# Side-chain changes in a nanobody against an Enterococcus DUF5839 protein

The site on this Enterococcus DUF5839 family protein posed a mixed chemical problem. Hydrophobic side chains lay among flexible, positively charged lysines and arginines, so a binder had to cover nonpolar surface while accommodating the charges nearby. All structures and outcomes described here were computed, with predicted complexes evaluated at their interface, and none was measured.

Target sequence: NLTNHKIQKNELLNKLYPENAIKAHFGDANHMYSWFIPKRFRGKINAGDQVKVLNRNSTDVVMITDIYVEDEDIIKYMKPVIKLVNKNKGTRGAS

Starting nanobody: QVQLVESGGGLVQPGRSLRLSCAASGYTEDIGFMAWYRQAPGKQRELVASILDDDYTDYADSVKGRFTISRDNGKNTVYLQMNSLKPEDTAVYYCNVNGDDYWGQGTQVTVSS

Backbone model:
């Protein structure tokens, strides 16, 4: 079924681009929050990029401070990155 | 030019169902995020449901269990199945693509006894 095909594609994507989550902050706030990296952005966003994320009832632009590998059981409760806003030249990966 | 066209609204009695559709055109890149918002008179627009191109969905608490968002494979079309409609669901419904600040005319849903 579609869910099983997505799992198989996710396993390949995880091998190539294992980072599936970001840590980021709003403006100059000290506290960091996390969002998951949807498949279409895997390998394409990195620390220093600005992305639009889904929050409770809104969307917000955040600055990525780190990308990391998060447990899939936790990922399913996280909200997504939804758009690349500004790419920081010289970041890791394809830019 | 990008264009969003919402349809499927109407006047219905409480407890009934409606199915909304939104066609997005003019996008040159794959659309990864689509969402439904609604706005009642005198209120701010609020997120109702969202969907990614990888089967993740999210819902406002007020509609969980009653509304279902879905999208068509290979098309830039998002749907909202609205069951067990309540007067509080009365609003203009808008679709959104990628969180962009661009909005169509919306489709009116009125739930009234």

Residues are numbered sequentially along each chain, without an antibody numbering scheme. Every changed residue belongs to the binder.

(1) The first candidate changed glycine 32 to tryptophan and phenylalanine 33 to leucine in CDR1, and leucine 52 to phenylalanine in CDR2. Predicted affinity was far lower than for the starting design. Phe33 had rested against target Leu54 and Ile82, and Leu52 against target Phe36, Pro38 and Pro80. No reliable complex emerged, leaving the individual effects unresolved.

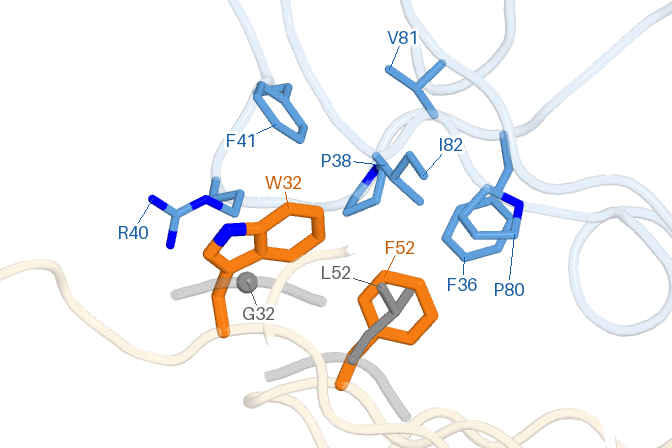
Leucine 52 to phenylalanine and glycine 32 to tryptophan near target Phe36, Pro38 and Arg40, with old side chains gray, new ones orange and target residues blue. Throughout, dashed lines are the polar contacts of just the one model drawn; the text follows the consensus of the predictions, so the two can differ.

(2) Changing aspartate 54 to glutamate in CDR2 increased predicted affinity, and this candidate became the running best. Asp54 had touched target Lys39, whereas Glu54 found no consistent partner, and Leu52 left target Phe36. However, Gly99 gained a backbone hydrogen bond to target Thr59, and Asp100 a salt bridge to target Lys52. The benefit may therefore have been indirect.

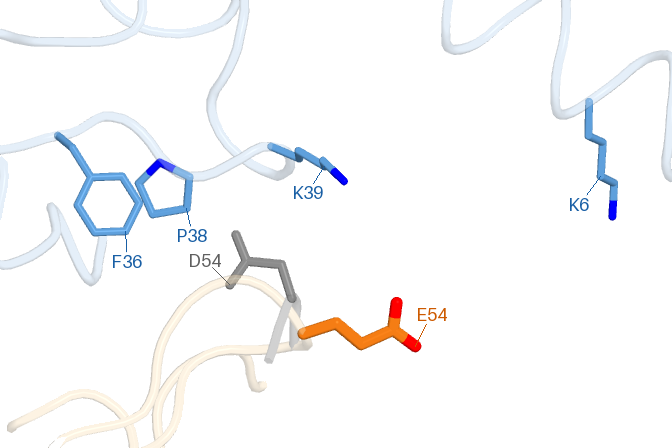
Aspartate 54 to glutamate, with target Pro38 and Lys39.

(3) With isoleucine 31 to histidine, leucine 52 to aspartate and tyrosine 56 to methionine, predicted affinity decreased sharply. Asp52 only grazed the target, where leucine had covered Pro38, Pro80 and Ile82. Met56 kept target Phe36 and reached Lys76 but lost Leu54, Lys79 and Pro80. Position 31 made little contact either way. Reduced nonpolar coverage was a plausible cause.

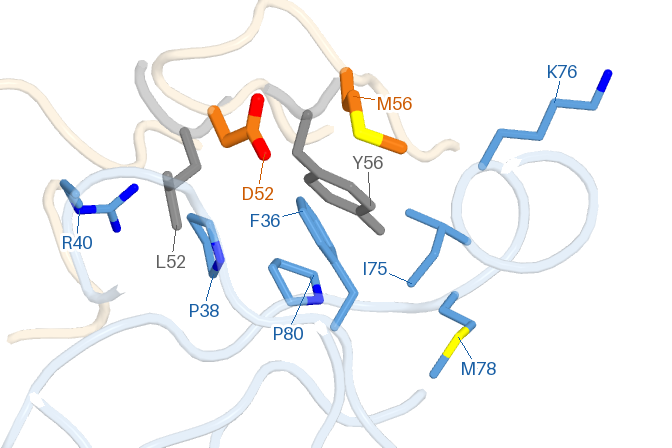
Tyrosine 56 to methionine and leucine 52 to aspartate, with target Phe36, Pro38 and Pro80.

(4) Threonine 28 to aspartate, leucine 52 to isoleucine and glycine 99 to aspartate together lowered predicted affinity. Position 28 stayed off the interface, and Ile52 kept leucine's partners. In CDR3, Asp99 formed a salt bridge to target Lys52, but Asp100 lost its own, and Phe33 left target Leu54. The new charge pair may merely have replaced an existing one.

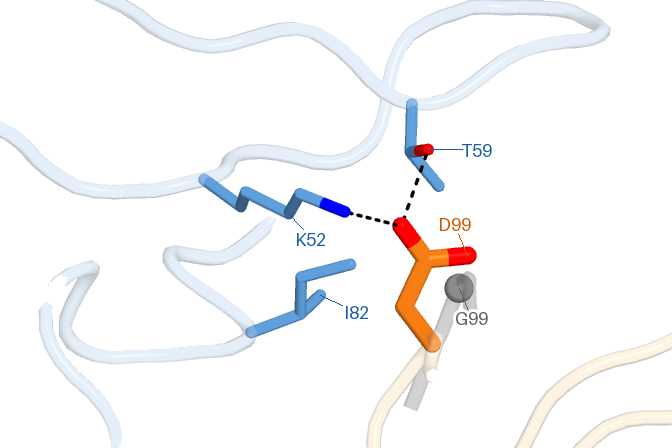
Glycine 99 to aspartate, with target Lys52, Thr59 and Ile82.

(5) Predicted affinity also decreased when leucine 52 was changed to glutamate alone. Glu52 kept target Pro38 and paired with Arg40, but gave up Pro80 and Ile82, while binder Asp53 lost its bridge to Arg40. A charge apparently made a poor substitute for hydrophobic packing here.

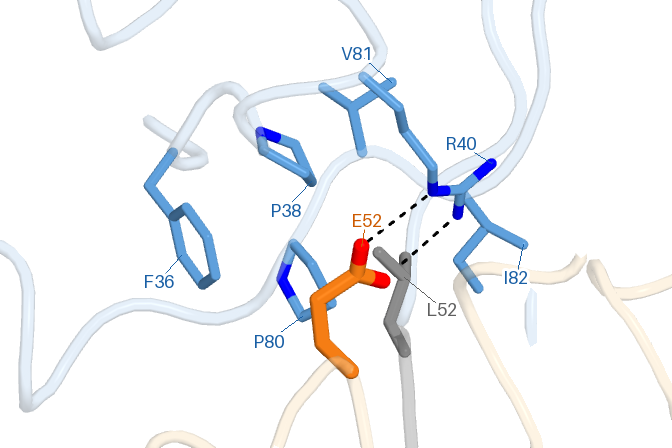
Leucine 52 to glutamate, with target Pro38, Arg40, Pro80 and Ile82.

(6) Aspartate 100 to proline gave much lower predicted affinity. Salt bridges to target Lys52 and Lys83 gave way to contact with Thr59, and binder Gly99 lost both backbone hydrogen bonds. Proline removed the charge and probably constrained the loop as well.

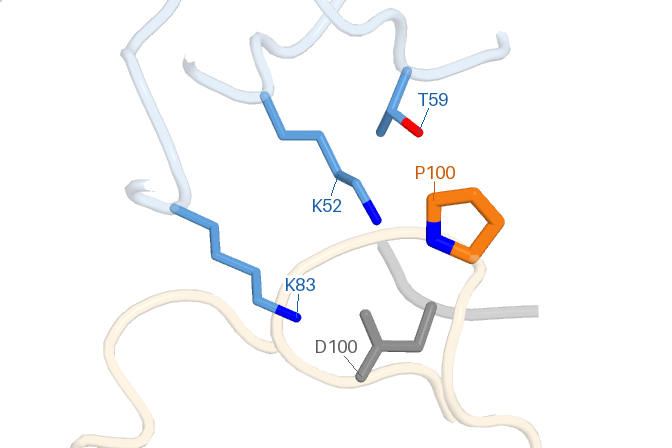
Aspartate 100 to proline, with target Lys52, Thr59 and Lys83.

(7) The next candidate combined aspartate 30 to glycine, aspartate 55 to valine and tyrosine 56 to asparagine. Its predicted affinity was far below that of the running best. Position 30 lost its salt bridge to target Arg40, and position 55 its contacts with target Phe36, Pro38 and the Lys39 backbone. The smaller Asn56 retained only Phe36. Any of these losses could have contributed.

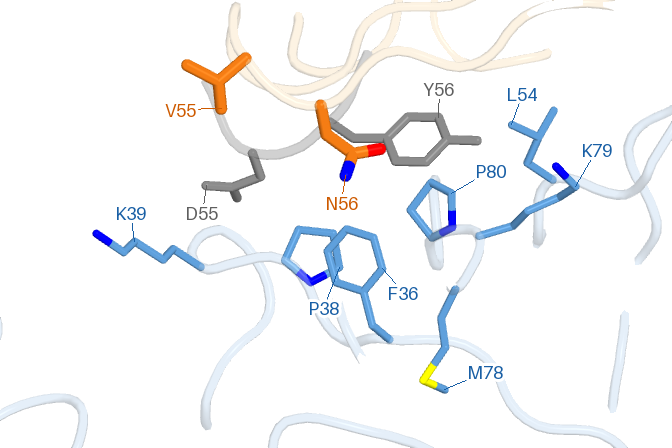
Tyrosine 56 to asparagine and aspartate 55 to valine, with target Phe36, Pro38 and Lys39.

(8) Changing leucine 52 to glutamine caused a large decrease in predicted affinity. Gln52 held target Pro80 but lost Pro38 and Ile82, and binder Tyr56 and Asp100 each lost a partner. Since glutamine is neutral, polarity even without charge seemed ill suited to this patch.

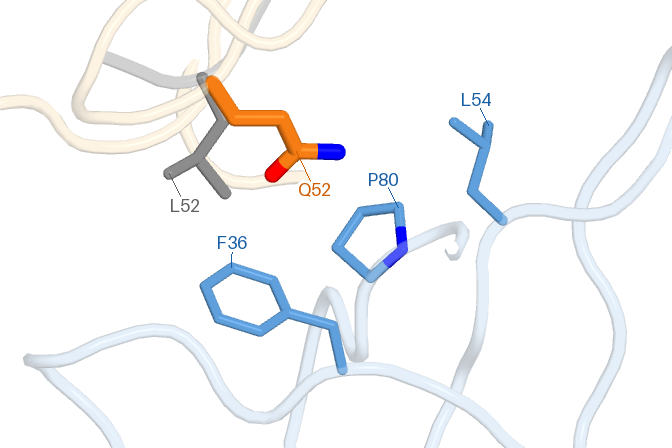
Leucine 52 to glutamine, with target Phe36, Leu54 and Pro80 and the old binder laid onto the new pose.

(9) For aspartate 30 to glutamate, predicted affinity was lower. Both side chains formed a salt bridge with target Arg40, so the contacts did not explain the difference.

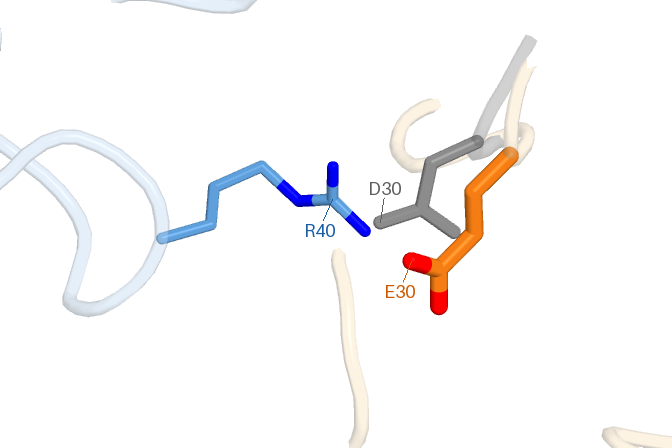
Aspartate 30 to glutamate, with target Arg40.

(10) Phenylalanine 33 to isoleucine, leucine 52 to tyrosine and aspartate 53 to glutamate reduced predicted affinity greatly. The original residues had supplied hydrophobic packing and a bridge to target Arg40, but the new complex could not be placed with confidence. As in the first candidate, a ring had been removed at 33 and added at 52, possibly spoiling the fit.

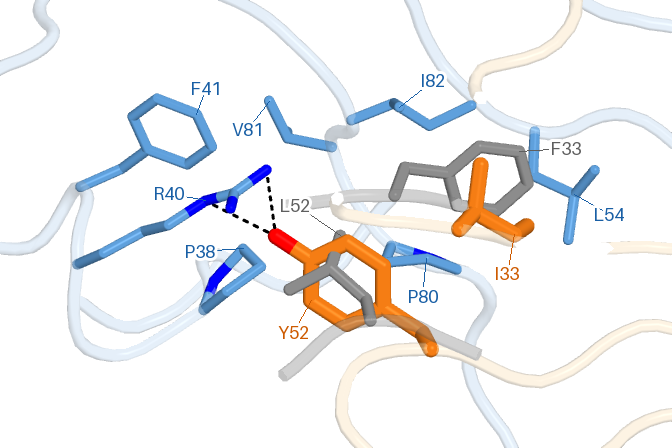
Leucine 52 to tyrosine and phenylalanine 33 to isoleucine, with target Pro38, Leu54, Pro80 and Ile82.

(11) A candidate carrying phenylalanine 33 to leucine, serine 50 to histidine and aspartate 58 to alanine had much lower predicted affinity. Its binding position was too uncertain to assign contacts. Ser50 had only brushed target Leu54, but Phe33 had packed against it, and Ala58 could not reproduce aspartate's salt bridge to target Lys79.

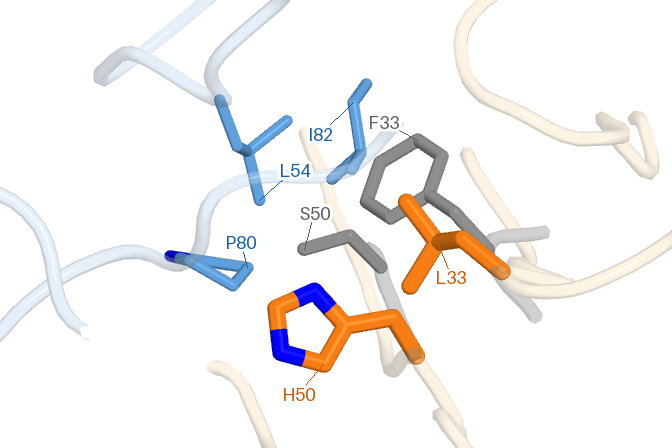
Phenylalanine 33 to leucine and serine 50 to histidine, with target Leu54, Pro80 and Ile82.

(12) When aspartate 30 to asparagine, serine 50 to aspartate and leucine 52 to glycine were combined, predicted affinity decreased steeply. Asn30 lost the bridge to target Arg40, Gly52 had no side chain to cover the prolines, and Asp50 set a charge against target Leu54. Each was a plausible cost.

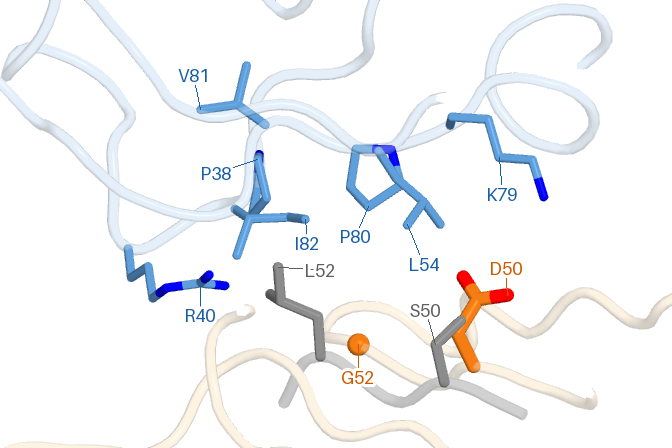
Leucine 52 to glycine and serine 50 to aspartate, with target Pro38, Leu54 and Pro80.

(13) Serine 50 to tyrosine, aspartate 53 to glutamine and tyrosine 56 to tryptophan gave higher predicted affinity, and all three were carried forward in the running best. The binder shifted on the target. Tyr50 covered target Leu54 and Pro80, both former partners of Tyr56, while Trp56 kept Phe36 and reached the helix residues Ile75 and Lys76. Gln53 lay against target Arg40 without the earlier salt bridge. Broader aromatic coverage may have helped, although no change was tested alone.

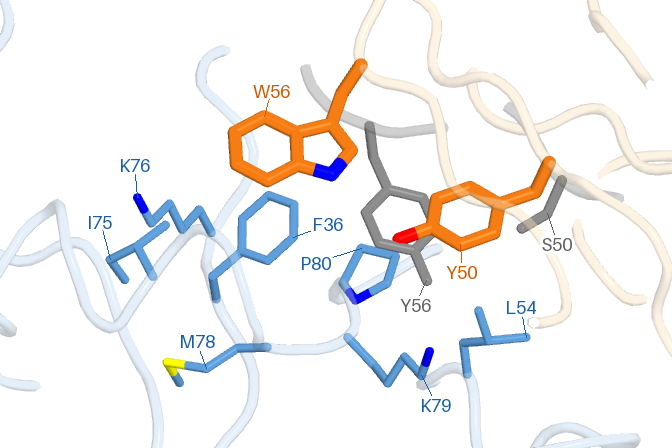
Tyrosine 56 to tryptophan and serine 50 to tyrosine, with target Phe36, Leu54, Ile75, Lys76 and Pro80.

(14) Aspartate 100 to arginine decreased predicted affinity relative to the new running best. Both salt bridges vanished, Arg100 scarcely reached target Lys52, and binder Asn98 lost its backbone hydrogen bond to that lysine. Together with the proline result, this suggested a preference for negative charge here.

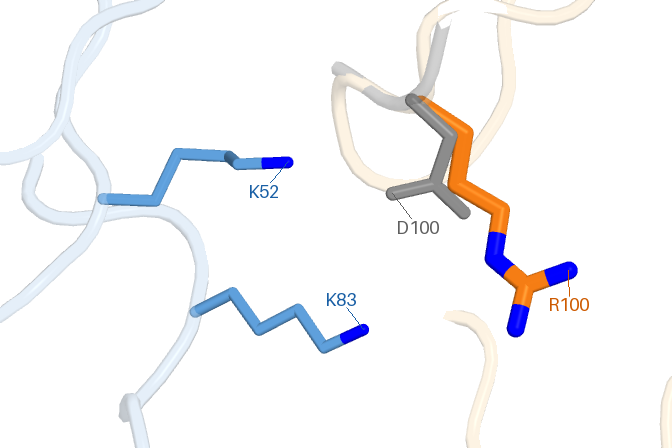
Aspartate 100 to arginine, with target Lys52 and Lys83.

(15) Predicted affinity was far lower after changing asparagine 98 to methionine. The backbone hydrogen bond to target Lys52 disappeared, Met98 made only marginal contact with target Leu54 and Ile82, and Gln53 left target Arg40. Asparagine may have supported the CDR3 shape that the bond required.

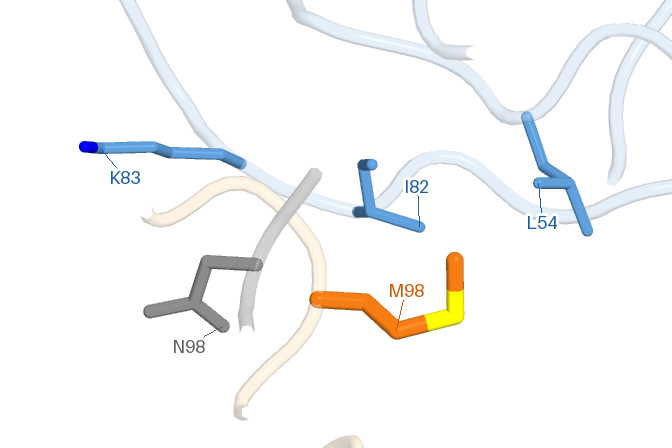
Asparagine 98 to methionine, with target Leu54, Ile82 and Lys83.

(16) Tryptophan 56 to tyrosine, asparagine 98 to valine and aspartate 100 to glutamate produced a large decrease in predicted affinity. These changes altered the ring facing target Ile75 and two partners of target Lys52 at once. Without a dependable model of the complex, their effects could not be separated.

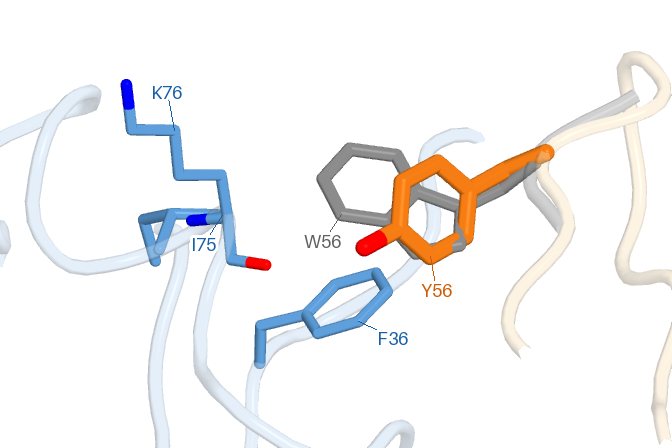
Tryptophan 56 to tyrosine, with target Phe36, Ile75 and Lys76 and the variant laid onto the earlier design's pose.

Candidate 13 was the best overall, with a confidently modelled interface and far higher predicted affinity than the start. It carried Tyr50, Gln53, Glu54 and Trp56. In this complex, Glu54 formed a salt bridge with target Arg40 and hydrogen bonds to the backbone of Lys39 and Arg40.

Final nanobody: QVQLVESGGGLVQPGRSLRLSCAASGYTEDIGFMAWYRQAPGKQRELVAYILQEDWTDYADSVKGRFTISRDNGKNTVYLQMNSLKPEDTAVYYCNVNGDDYWGQGTQVTVSS

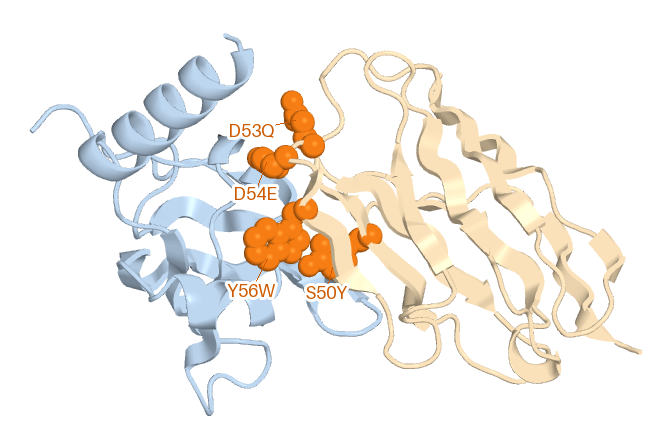
The whole final complex, with the target pale blue, the binder pale orange and side chains that differ from the start as orange spheres.

For this target, the predictions favored a hydrophobic center with acidic edges. Binder Leu52 covered target Phe36, Pro38 and Pro80, accompanied by aromatics: Phe33 and Tyr50 on Leu54, and Trp56 toward Ile75. Around them, Glu54 paired with target Arg40, Asp58 with Lys79, and Asp100 with Lys52 and Lys83, while Asn98 and Gly99 supplied backbone hydrogen bonds. Single changes argued against polar residues at 52, proline or positive charge at 100, methionine at 98 and a longer acid at 30. Replacing Phe33 or putting a ring at 52 also appeared unfavorable, but only in combination with other changes.